# Reading a PIN-Domain Interface, Mutation by Mutation

The target is a PIN domain-containing protein from Chamaesiphon, and the binder is a 90-residue minibinder.

Target sequence: MKILIDAQCFLWWFVEPDRLSAPTIAAISDETNSIWFSVASVCELTIKVSLGTLSLPEPIDSYLASRMKKLRAQFLDIRADQVLKLAMLPLDRFDLILLTQARVEGMTLVTANPDLADRDVEILLNESDEGNTQRMSVSQRARSELASSKSLNR

Starting binder, our first template: GKEELEELIKEVRSMFNLLAKRLEKKDAEKHAKDFDKIRDKYREKVAKVKNPKQFRKVLQAFLEDMLRFLQRVLAVLMKKEGFEIKVDNN

Structure prediction before any mutation:
């Protein structure tokens, strides 16, 4: 199958693989699956590095090149038909772009964000038994702190 | 309204500046001019907005143009590493 992985699962694969669930590891490890990483997720990483909320061990172009090669992943480009509504871009809106891309491209979205739901998208939620009561990703914590209104995610 | 556009401009500029450190000088200068053109285009459009529905349309178009802009910059960066990112032909 084609899987679209979010920025948090991408980072955890290389830095904190113990945060990934067995189903997530199985999906990424299965060589019959094609792995996709969105340009939207690259933008998410880039803004977080520029704001100082994320630190990478090397410049972002070198980081991406080496990790994308190790995953045998492909970049998923953003197209106009994937952006259908006005979206204001607080940092946490990248997840909405990923949902739309997965729907349009027929991909399974692999995500650490438990707030994502869509009837038309197959979602593989990365859940950790060790963190189920206090489970918040860095992305979710940052989104929660930056957003002043109720989440638009359902 | 206008304050929201300016916040988004600042965010995209920060992203561009981080990427531009990795570009050759000529590419960085070219894309900086492209950023300025998009920024000025949407500042002008927002100044003419008369209601919230028009503002939302302008903001959506801004986000689309800025995402495509960043994708063009990333395409230049990642081509050197053997990756292809598809960009619009316009």

Every structure and every binding outcome here is a computer prediction; nothing has been measured at the bench.

## E64Y/Q71R

Our first mutant carries E64Y and Q71R, both on the binder's helix 3. Predicted engagement of the target by this variant wanes badly, so the template stays. In the template, E64 lies against target V83, while Q71 touches V39 and D77 and its side chain hydrogen-bonds to the backbone of I78. The mutant has no reliable modelled placement, so its new contacts can't be read. One plausible reason is that arginine, larger and charged, does not fit where glutamine sat, though E64Y may share the blame.

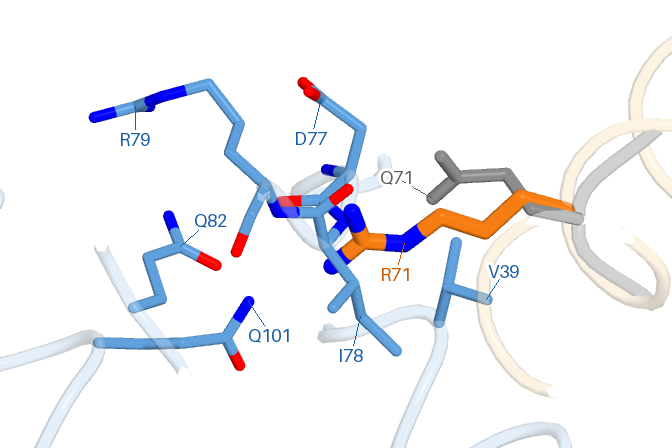
Q71R, old side chain gray and new one orange, laid onto the earlier design's pose, with target residues V39, D77, I78, R79, Q82 and Q101 in blue. These views use one predicted model apiece and draw its polar contacts as dashes; a bond that most other predictions lack is treated as absent in the text.

## S14T/L18W/Q71M

On the matter of S14T, L18W and Q71M together, predicted binding suffers heavily, and the template is kept. On helix 1, S14 only grazes target S50, while L18 packs against V49, S50 and I60. On helix 3, Q71M removes the side chain that bonds to I78's backbone. Methionine cannot replace that hydrogen bond, and tryptophan is much bulkier than leucine; either could matter. With the pose uncertain, the three mutations can't be separated.

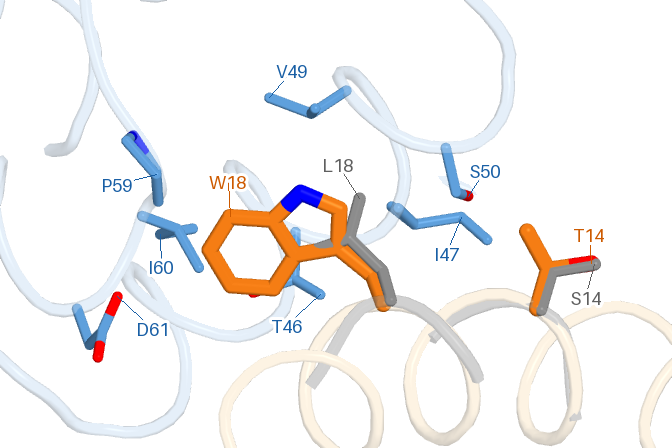
L18W and S14T laid onto the earlier design's pose, with target residues T46, I47, V49, S50, P59, I60 and D61.

## S14P/R56Q

Against the running best, the S14P/R56Q variant wins on predicted affinity, by a plain margin, and becomes the new template. P14, on helix 1, grazes target S50 just as serine did. On helix 3, R56 leaves its contact with L86, and Q56 sits only lightly near A87 and M88. Elsewhere, binder residues L8, E11 and L63 all pick up target L91, while L8 gives up L89 and Q60 gives up K85 and L86. Neither mutated residue gains a strong contact of its own, so the contacts don't tell us which mutation helps, or why.

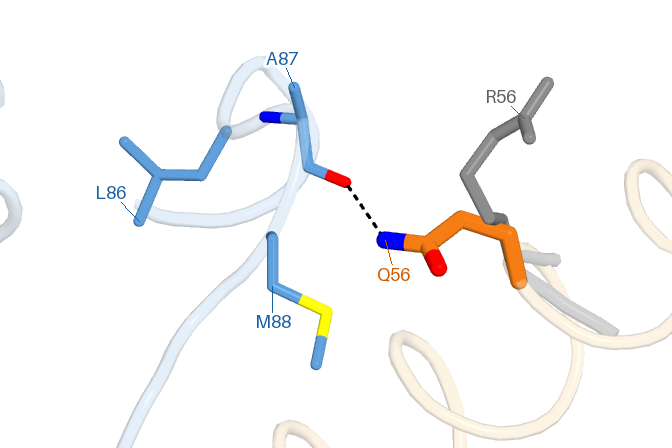
R56Q beside target residues L86, A87 and M88.

## E11K/L63F/L74W

Should the binder carry E11K, L63F and L74W, its affinity for the target is predicted to rise, again plainly. This mutant is the next template. K11, on helix 1, keeps the contact with target L91. On helix 3, F63 holds L89 and L91 and adds I97. W74 gives up V39 but keeps V42, and reaches I60, D61, L64 and F75. Nearby, binder E81 gains a salt bridge and a backbone hydrogen bond to target K69, while binder K80 loses its salt bridge with D61. Larger aromatic side chains probably cover more of this greasy surface, but the three mutations arrive together, so none earns sole credit.

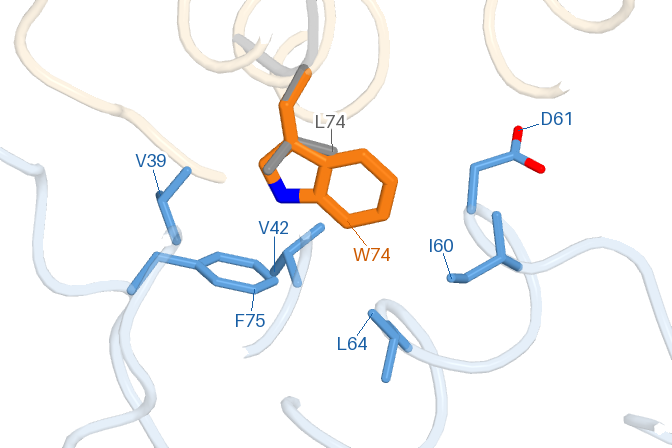
L74W with target residues V39, V42, I60, D61, L64 and F75.

## L8A/R22Q/L59V

L8A, R22Q and L59V, when placed in the running best, shift predicted binding strongly in the unfavorable direction. The template holds. On helix 1, L8 packs against target L91, and R22 touches P59 and D61, pairs with D61 in a salt bridge, and hydrogen-bonds to S62. On helix 3, L59 leans on M88. Glutamine is neutral, so it cannot keep the salt bridge, which may be a large part of the loss. The two trimmed leucines could contribute too, and no trustworthy pose settles it.

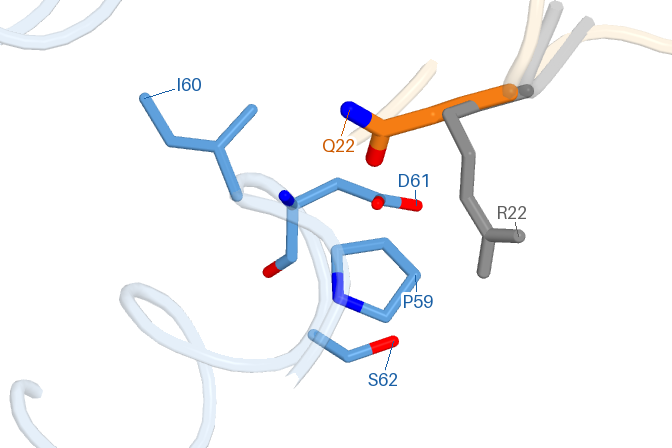
R22Q laid onto the earlier design's pose, with target residues P59, I60, D61 and S62.

## Q60L/Q71M

Here is Q71M again, now with Q60L, both on helix 3. Engagement of the target by this variant is predicted to wane sharply, and the template stands. Q60 has only light contact with target V83, L86 and A87. Q71 does more: it touches V39, D77 and I78, and its side chain bonds to I78's backbone. Losing that polar partner is a reasonable suspect, since methionine can't supply it. Still, Q60L travels alongside, and the mutant's position on the target is unresolved.

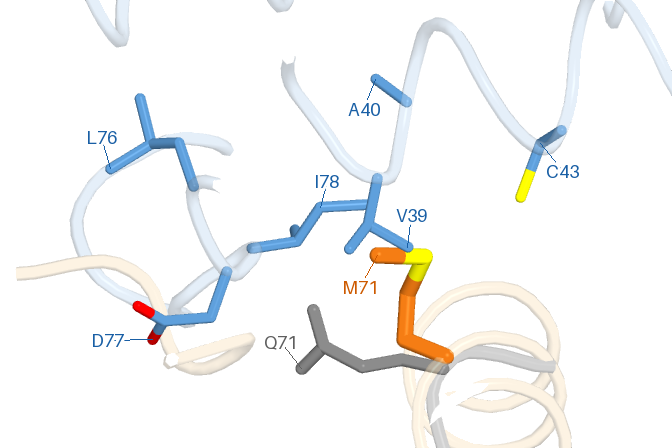
Q71M laid onto the earlier design's pose, with target residues V39, A40, C43, L76, D77 and I78.

## W74R/K86A

On the matter of W74R with K86A, predicted binding suffers, and by a lot. We keep the template. W74 is the helix 3 tryptophan that lies against target V42, I60, D61, L64 and F75. K86, in the loop after that helix, only brushes D77. Arginine puts a charge where a broad aromatic ring met mostly greasy residues, which probably explains much of the drop. The model finds no settled pose to confirm it.

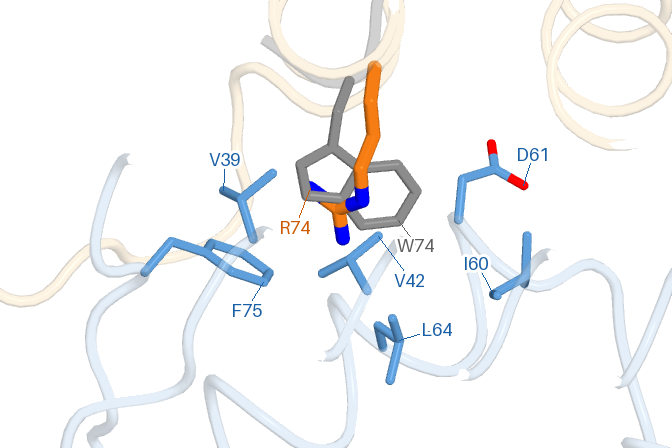
W74R laid onto the earlier design's pose, with target residues V39, V42, I60, D61, L64 and F75.

## L67T/K86Q

Against the running best, the L67T/K86Q variant loses on predicted affinity by a wide margin, so nothing carries forward. L67, on helix 3, packs against target C43; loop residue K86 has its slight contact with D77. Threonine is smaller and more polar than leucine, so L67T may weaken a greasy contact. That remains a guess, because the pair is tested together and the mutant can't be placed with confidence.

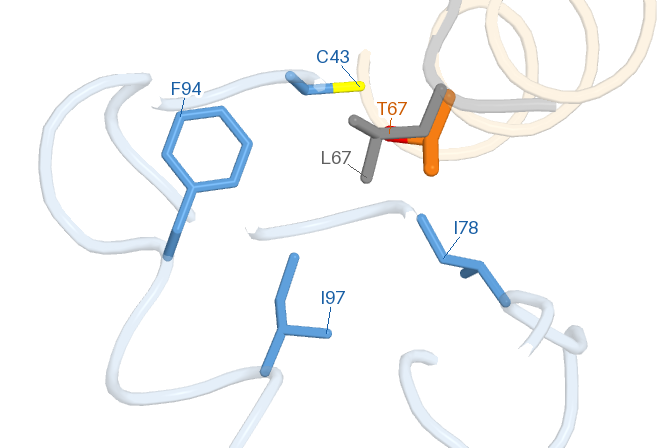
L67T laid onto the earlier design's pose, with target residues C43, I78, F94 and I97.

## L18K/I85Y

Should the binder carry L18K and I85Y, its affinity for the target is predicted to fall steeply. The template is unchanged. L18, on helix 1, packs against target V49 and S50. I85, in the loop following helix 3, packs against V39 and F75. Lysine brings a charge to a spot held by a greasy leucine, and tyrosine is bigger and more polar than isoleucine. Either change could hurt, and without a dependable pose we can't divide the loss.

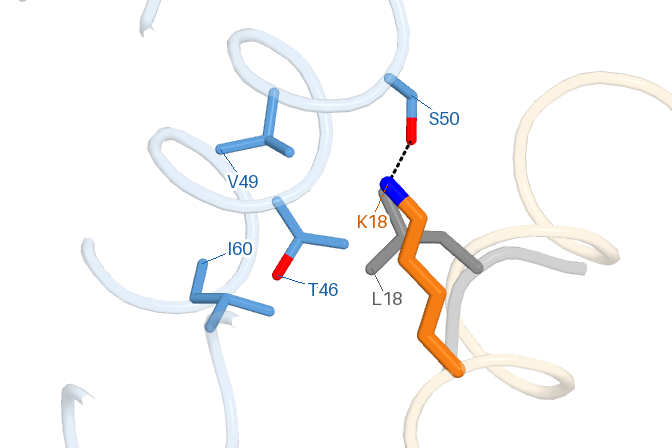
L18K with target residues T46, V49, S50 and I60.

## R22W/F63Y

R22W and F63Y, when placed in the running best, are predicted to shift binding far in the wrong direction, and the template remains. On helix 1, R22 has its salt bridge with target D61, its hydrogen bond to S62 and its contact with P59. Tryptophan has no positive charge to offer D61, a likely cost. On helix 3, F63 packs against L89, L91 and I97, and tyrosine adds a hydroxyl to that greasy setting. The mutant's contacts stay unknown, so F63Y can't be judged alone.

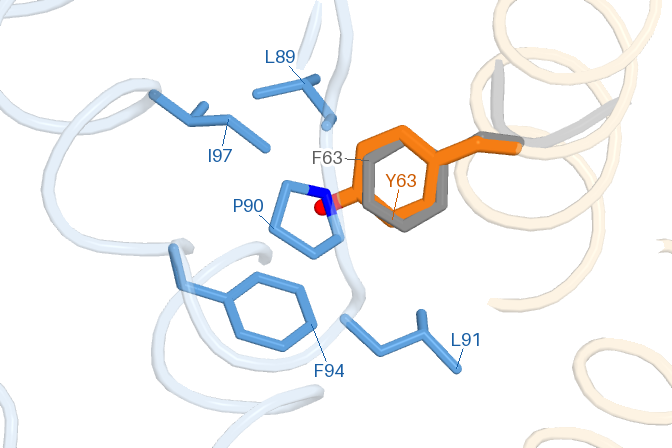
F63Y laid onto the earlier design's pose, with target residues L89, P90, L91, F94 and I97.

## L19Q/I85T

Predicted engagement of the target by the L19Q/I85T variant wanes severely, leaving the template in place. This time the contacts can be read. On helix 1, L19 packs against target T46; Q19 has only faint contact with V42 and T46. In the loop, I85 loses both V39 and F75, and T85 merely approaches D77. Both replacements are more polar than the residues they replace, which probably weakens the greasy packing. Binder L67 also lets go of C43, and E81 now sits near the like charge of D61.

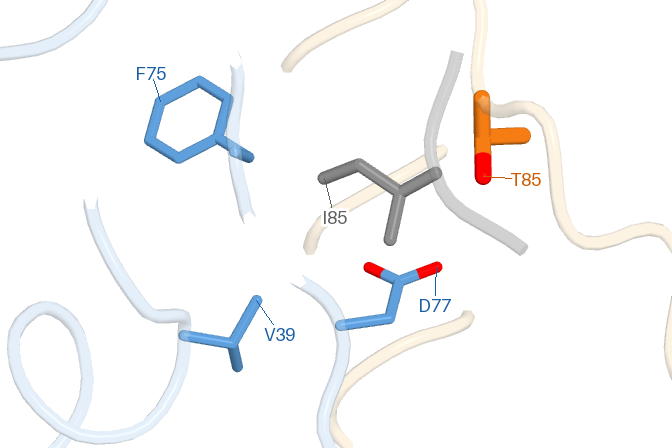
I85T with target residues V39, F75 and D77.

## L19K/F63I

On the matter of L19K and F63I, predicted binding suffers greatly; the template survives. L19 again starts against target T46 on helix 1, and F63 against L89, L91 and I97 on helix 3. Lysine exchanges a greasy side chain for a charged one, while isoleucine stays greasy but gives up the aromatic ring. Either could cost binding, and the unsettled pose doesn't say which dominates.

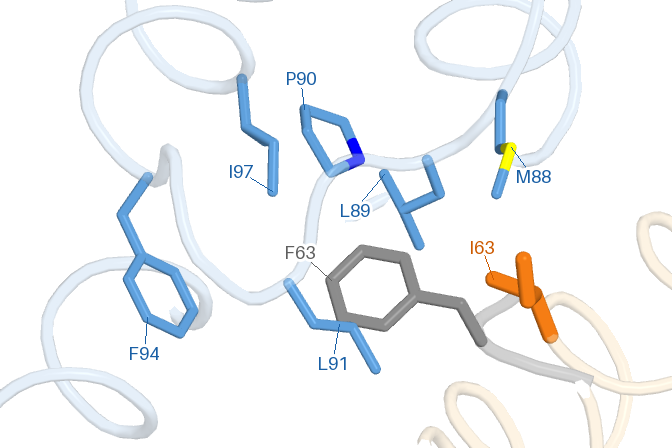
F63I with target residues M88, L89, P90, L91, F94 and I97.

## P14V/R22N

Against the running best, the P14V/R22N variant loses on predicted affinity, and heavily. No change to the template. Both residues are on helix 1. P14 just grazes target S50, whereas R22 holds the salt bridge with D61, the hydrogen bond to S62 and the packing on P59. Asparagine is shorter and uncharged, so the salt bridge must go, and that is the likelier source of trouble. P14V can't be cleared, though, as no firm pose emerges.

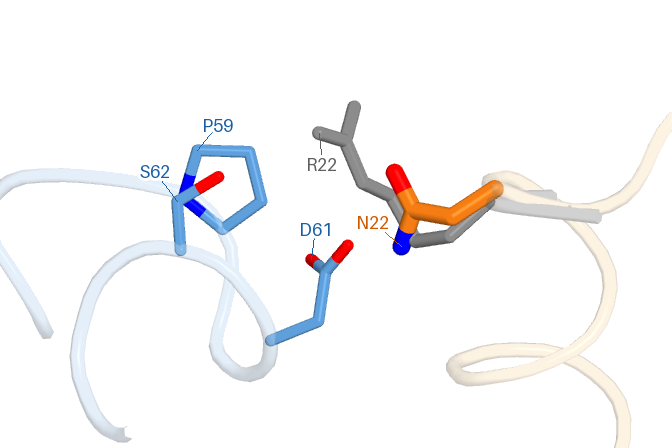
R22N laid onto the earlier design's pose, with target residues P59, D61 and S62.

## E81L/I85M

Should the binder carry E81L and I85M, its affinity for the target is predicted to fall a long way, so the template stays. On helix 3, L81 still touches target A65, adds D61, and keeps the backbone hydrogen bond to K69. What disappears is the salt bridge to K69, because leucine has no charge; that may account for part of the loss. In the loop, M85 keeps F75 but drops V39. Binder L67 and L70 also both lose C43.

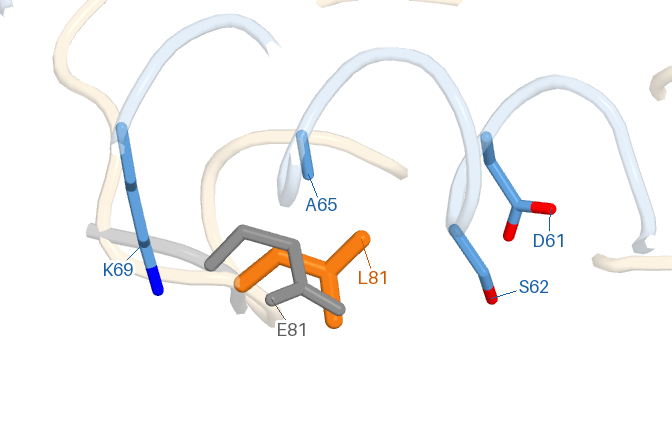
E81L with target residues D61, S62, A65 and K69.

## F63S/F83W

F63S and F83W, when placed in the running best, are predicted to shift binding very unfavorably. The template stands. F63, on helix 3, packs against target L89, L91 and I97. F83, in the loop after it, sits against A65, M68, K69 and F75. Serine is small and polar, a poor stand-in for phenylalanine among greasy residues. Tryptophan stays aromatic but is larger, and may not fit. With no clear pose, the two effects remain tangled.

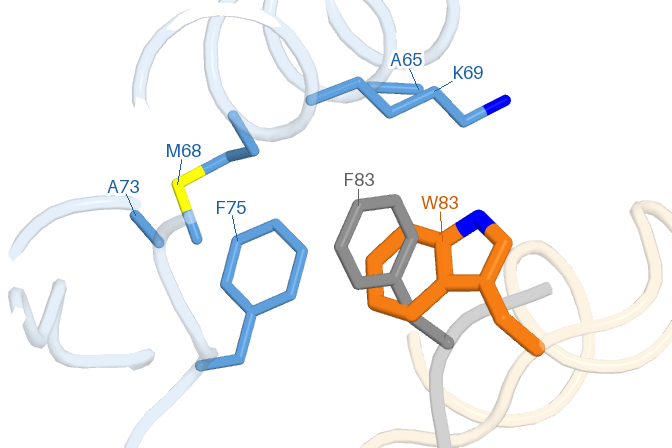
F83W laid onto the earlier design's pose, with target residues A65, M68, K69, A73 and F75.

## M15A/E64A

Engagement of the target by the M15A/E64A variant is predicted to intensify, by a plain margin, and this mutant becomes the template. On helix 1, A15 gives up target C43 but keeps T46 and I47, and its backbone now hydrogen-bonds to S50. On helix 3, A64 still touches V83. Elsewhere, W74 gains a hydrogen bond to T46 but loses F75, and binder L77 loses D61. The smaller residue at 15 may allow a closer approach, but E64A comes along with it, so the credit is shared.

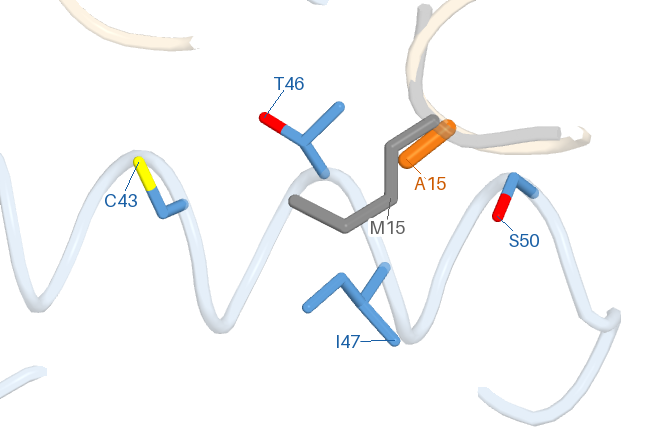
M15A with target residues C43, T46, I47 and S50.

## Q60F/R68I

On the matter of Q60F and R68I, predicted binding is about unaffected, so the template is retained. Both sit on helix 3. Q60 touches target A87; F60 spreads over L86, A87, M88 and L89. R68 touches A80; I68 adds I78 and R79. The extra greasy contact buys no predicted gain, and the contacts don't show why.

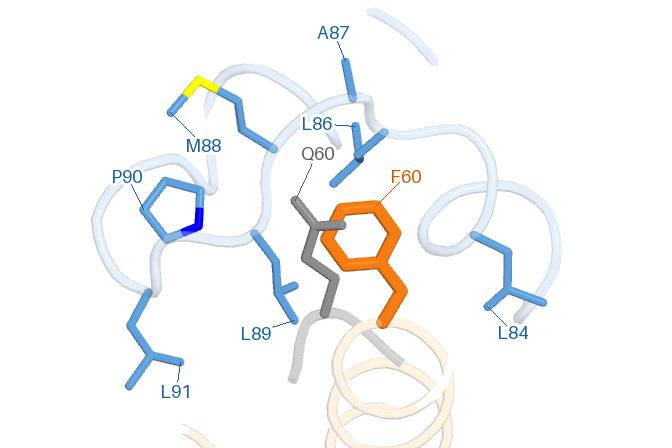
Q60F with target residues L84, L86, A87, M88, L89, P90 and L91.

## The design that comes out ahead

The overall best is the M15A/E64A mutant, which also carries S14P, R56Q, E11K, L63F and L74W. It is predicted to bind far better than the starting design, with a confident modelled interface.

Final binder: GKEELEELIKKVRPAFNLLAKRLEKKDAEKHAKDFDKIRDKYREKVAKVKNPKQFQKVLQAFFADMLRFLQRVWAVLMKKEGFEIKVDNN

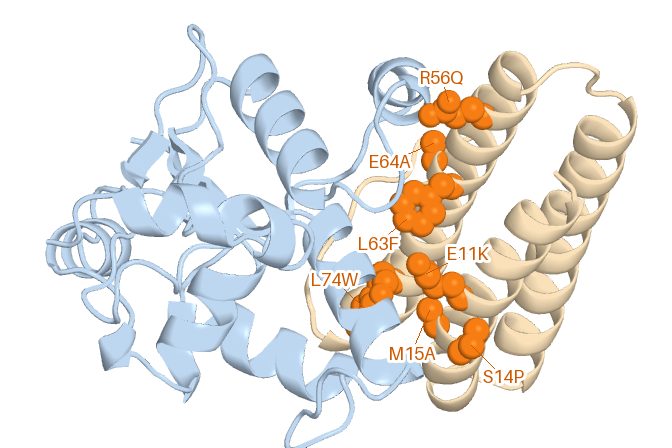
The whole final complex, target pale blue and binder pale orange, with side chains that differ from the start as orange spheres.

## What this target wants from a binder

The predictions favor a largely greasy face flanked by a few well-placed polar contacts. Most mutations were tested in company, so read these lessons as leanings.

On helix 1, they favor leucine at 18 and 19, against target V49, S50 and T46; the polar or bulky replacements tried there all came in losing mutants. They favor arginine at 22, facing D61: glutamine, asparagine and tryptophan each coincided with a large loss. Alanine at 15 sits well in the best design.

On helix 3, they favor phenylalanine at 63, near L91 and F94, and tryptophan at 74, over V42, I60 and L64. Leucine at 67 belongs against C43 and F94. Glutamine at 71 looks worth keeping for its side-chain bond to the backbone of I78, since both arginine and methionine appeared only in losers. Glutamate at 81 pairs with K69.

In the final loop, phenylalanine at 83 and isoleucine at 85 cover A65, M68, V39 and F75, and no substitute tried at either held up.

What to avoid, then: charge or added polarity in the greasy contacts, and loss of the charged partners for D61 and K69. Extra greasy surface isn't automatically useful either, as Q60F/R68I suggests. Position 60 looks tolerant of phenylalanine, at least alongside R68I.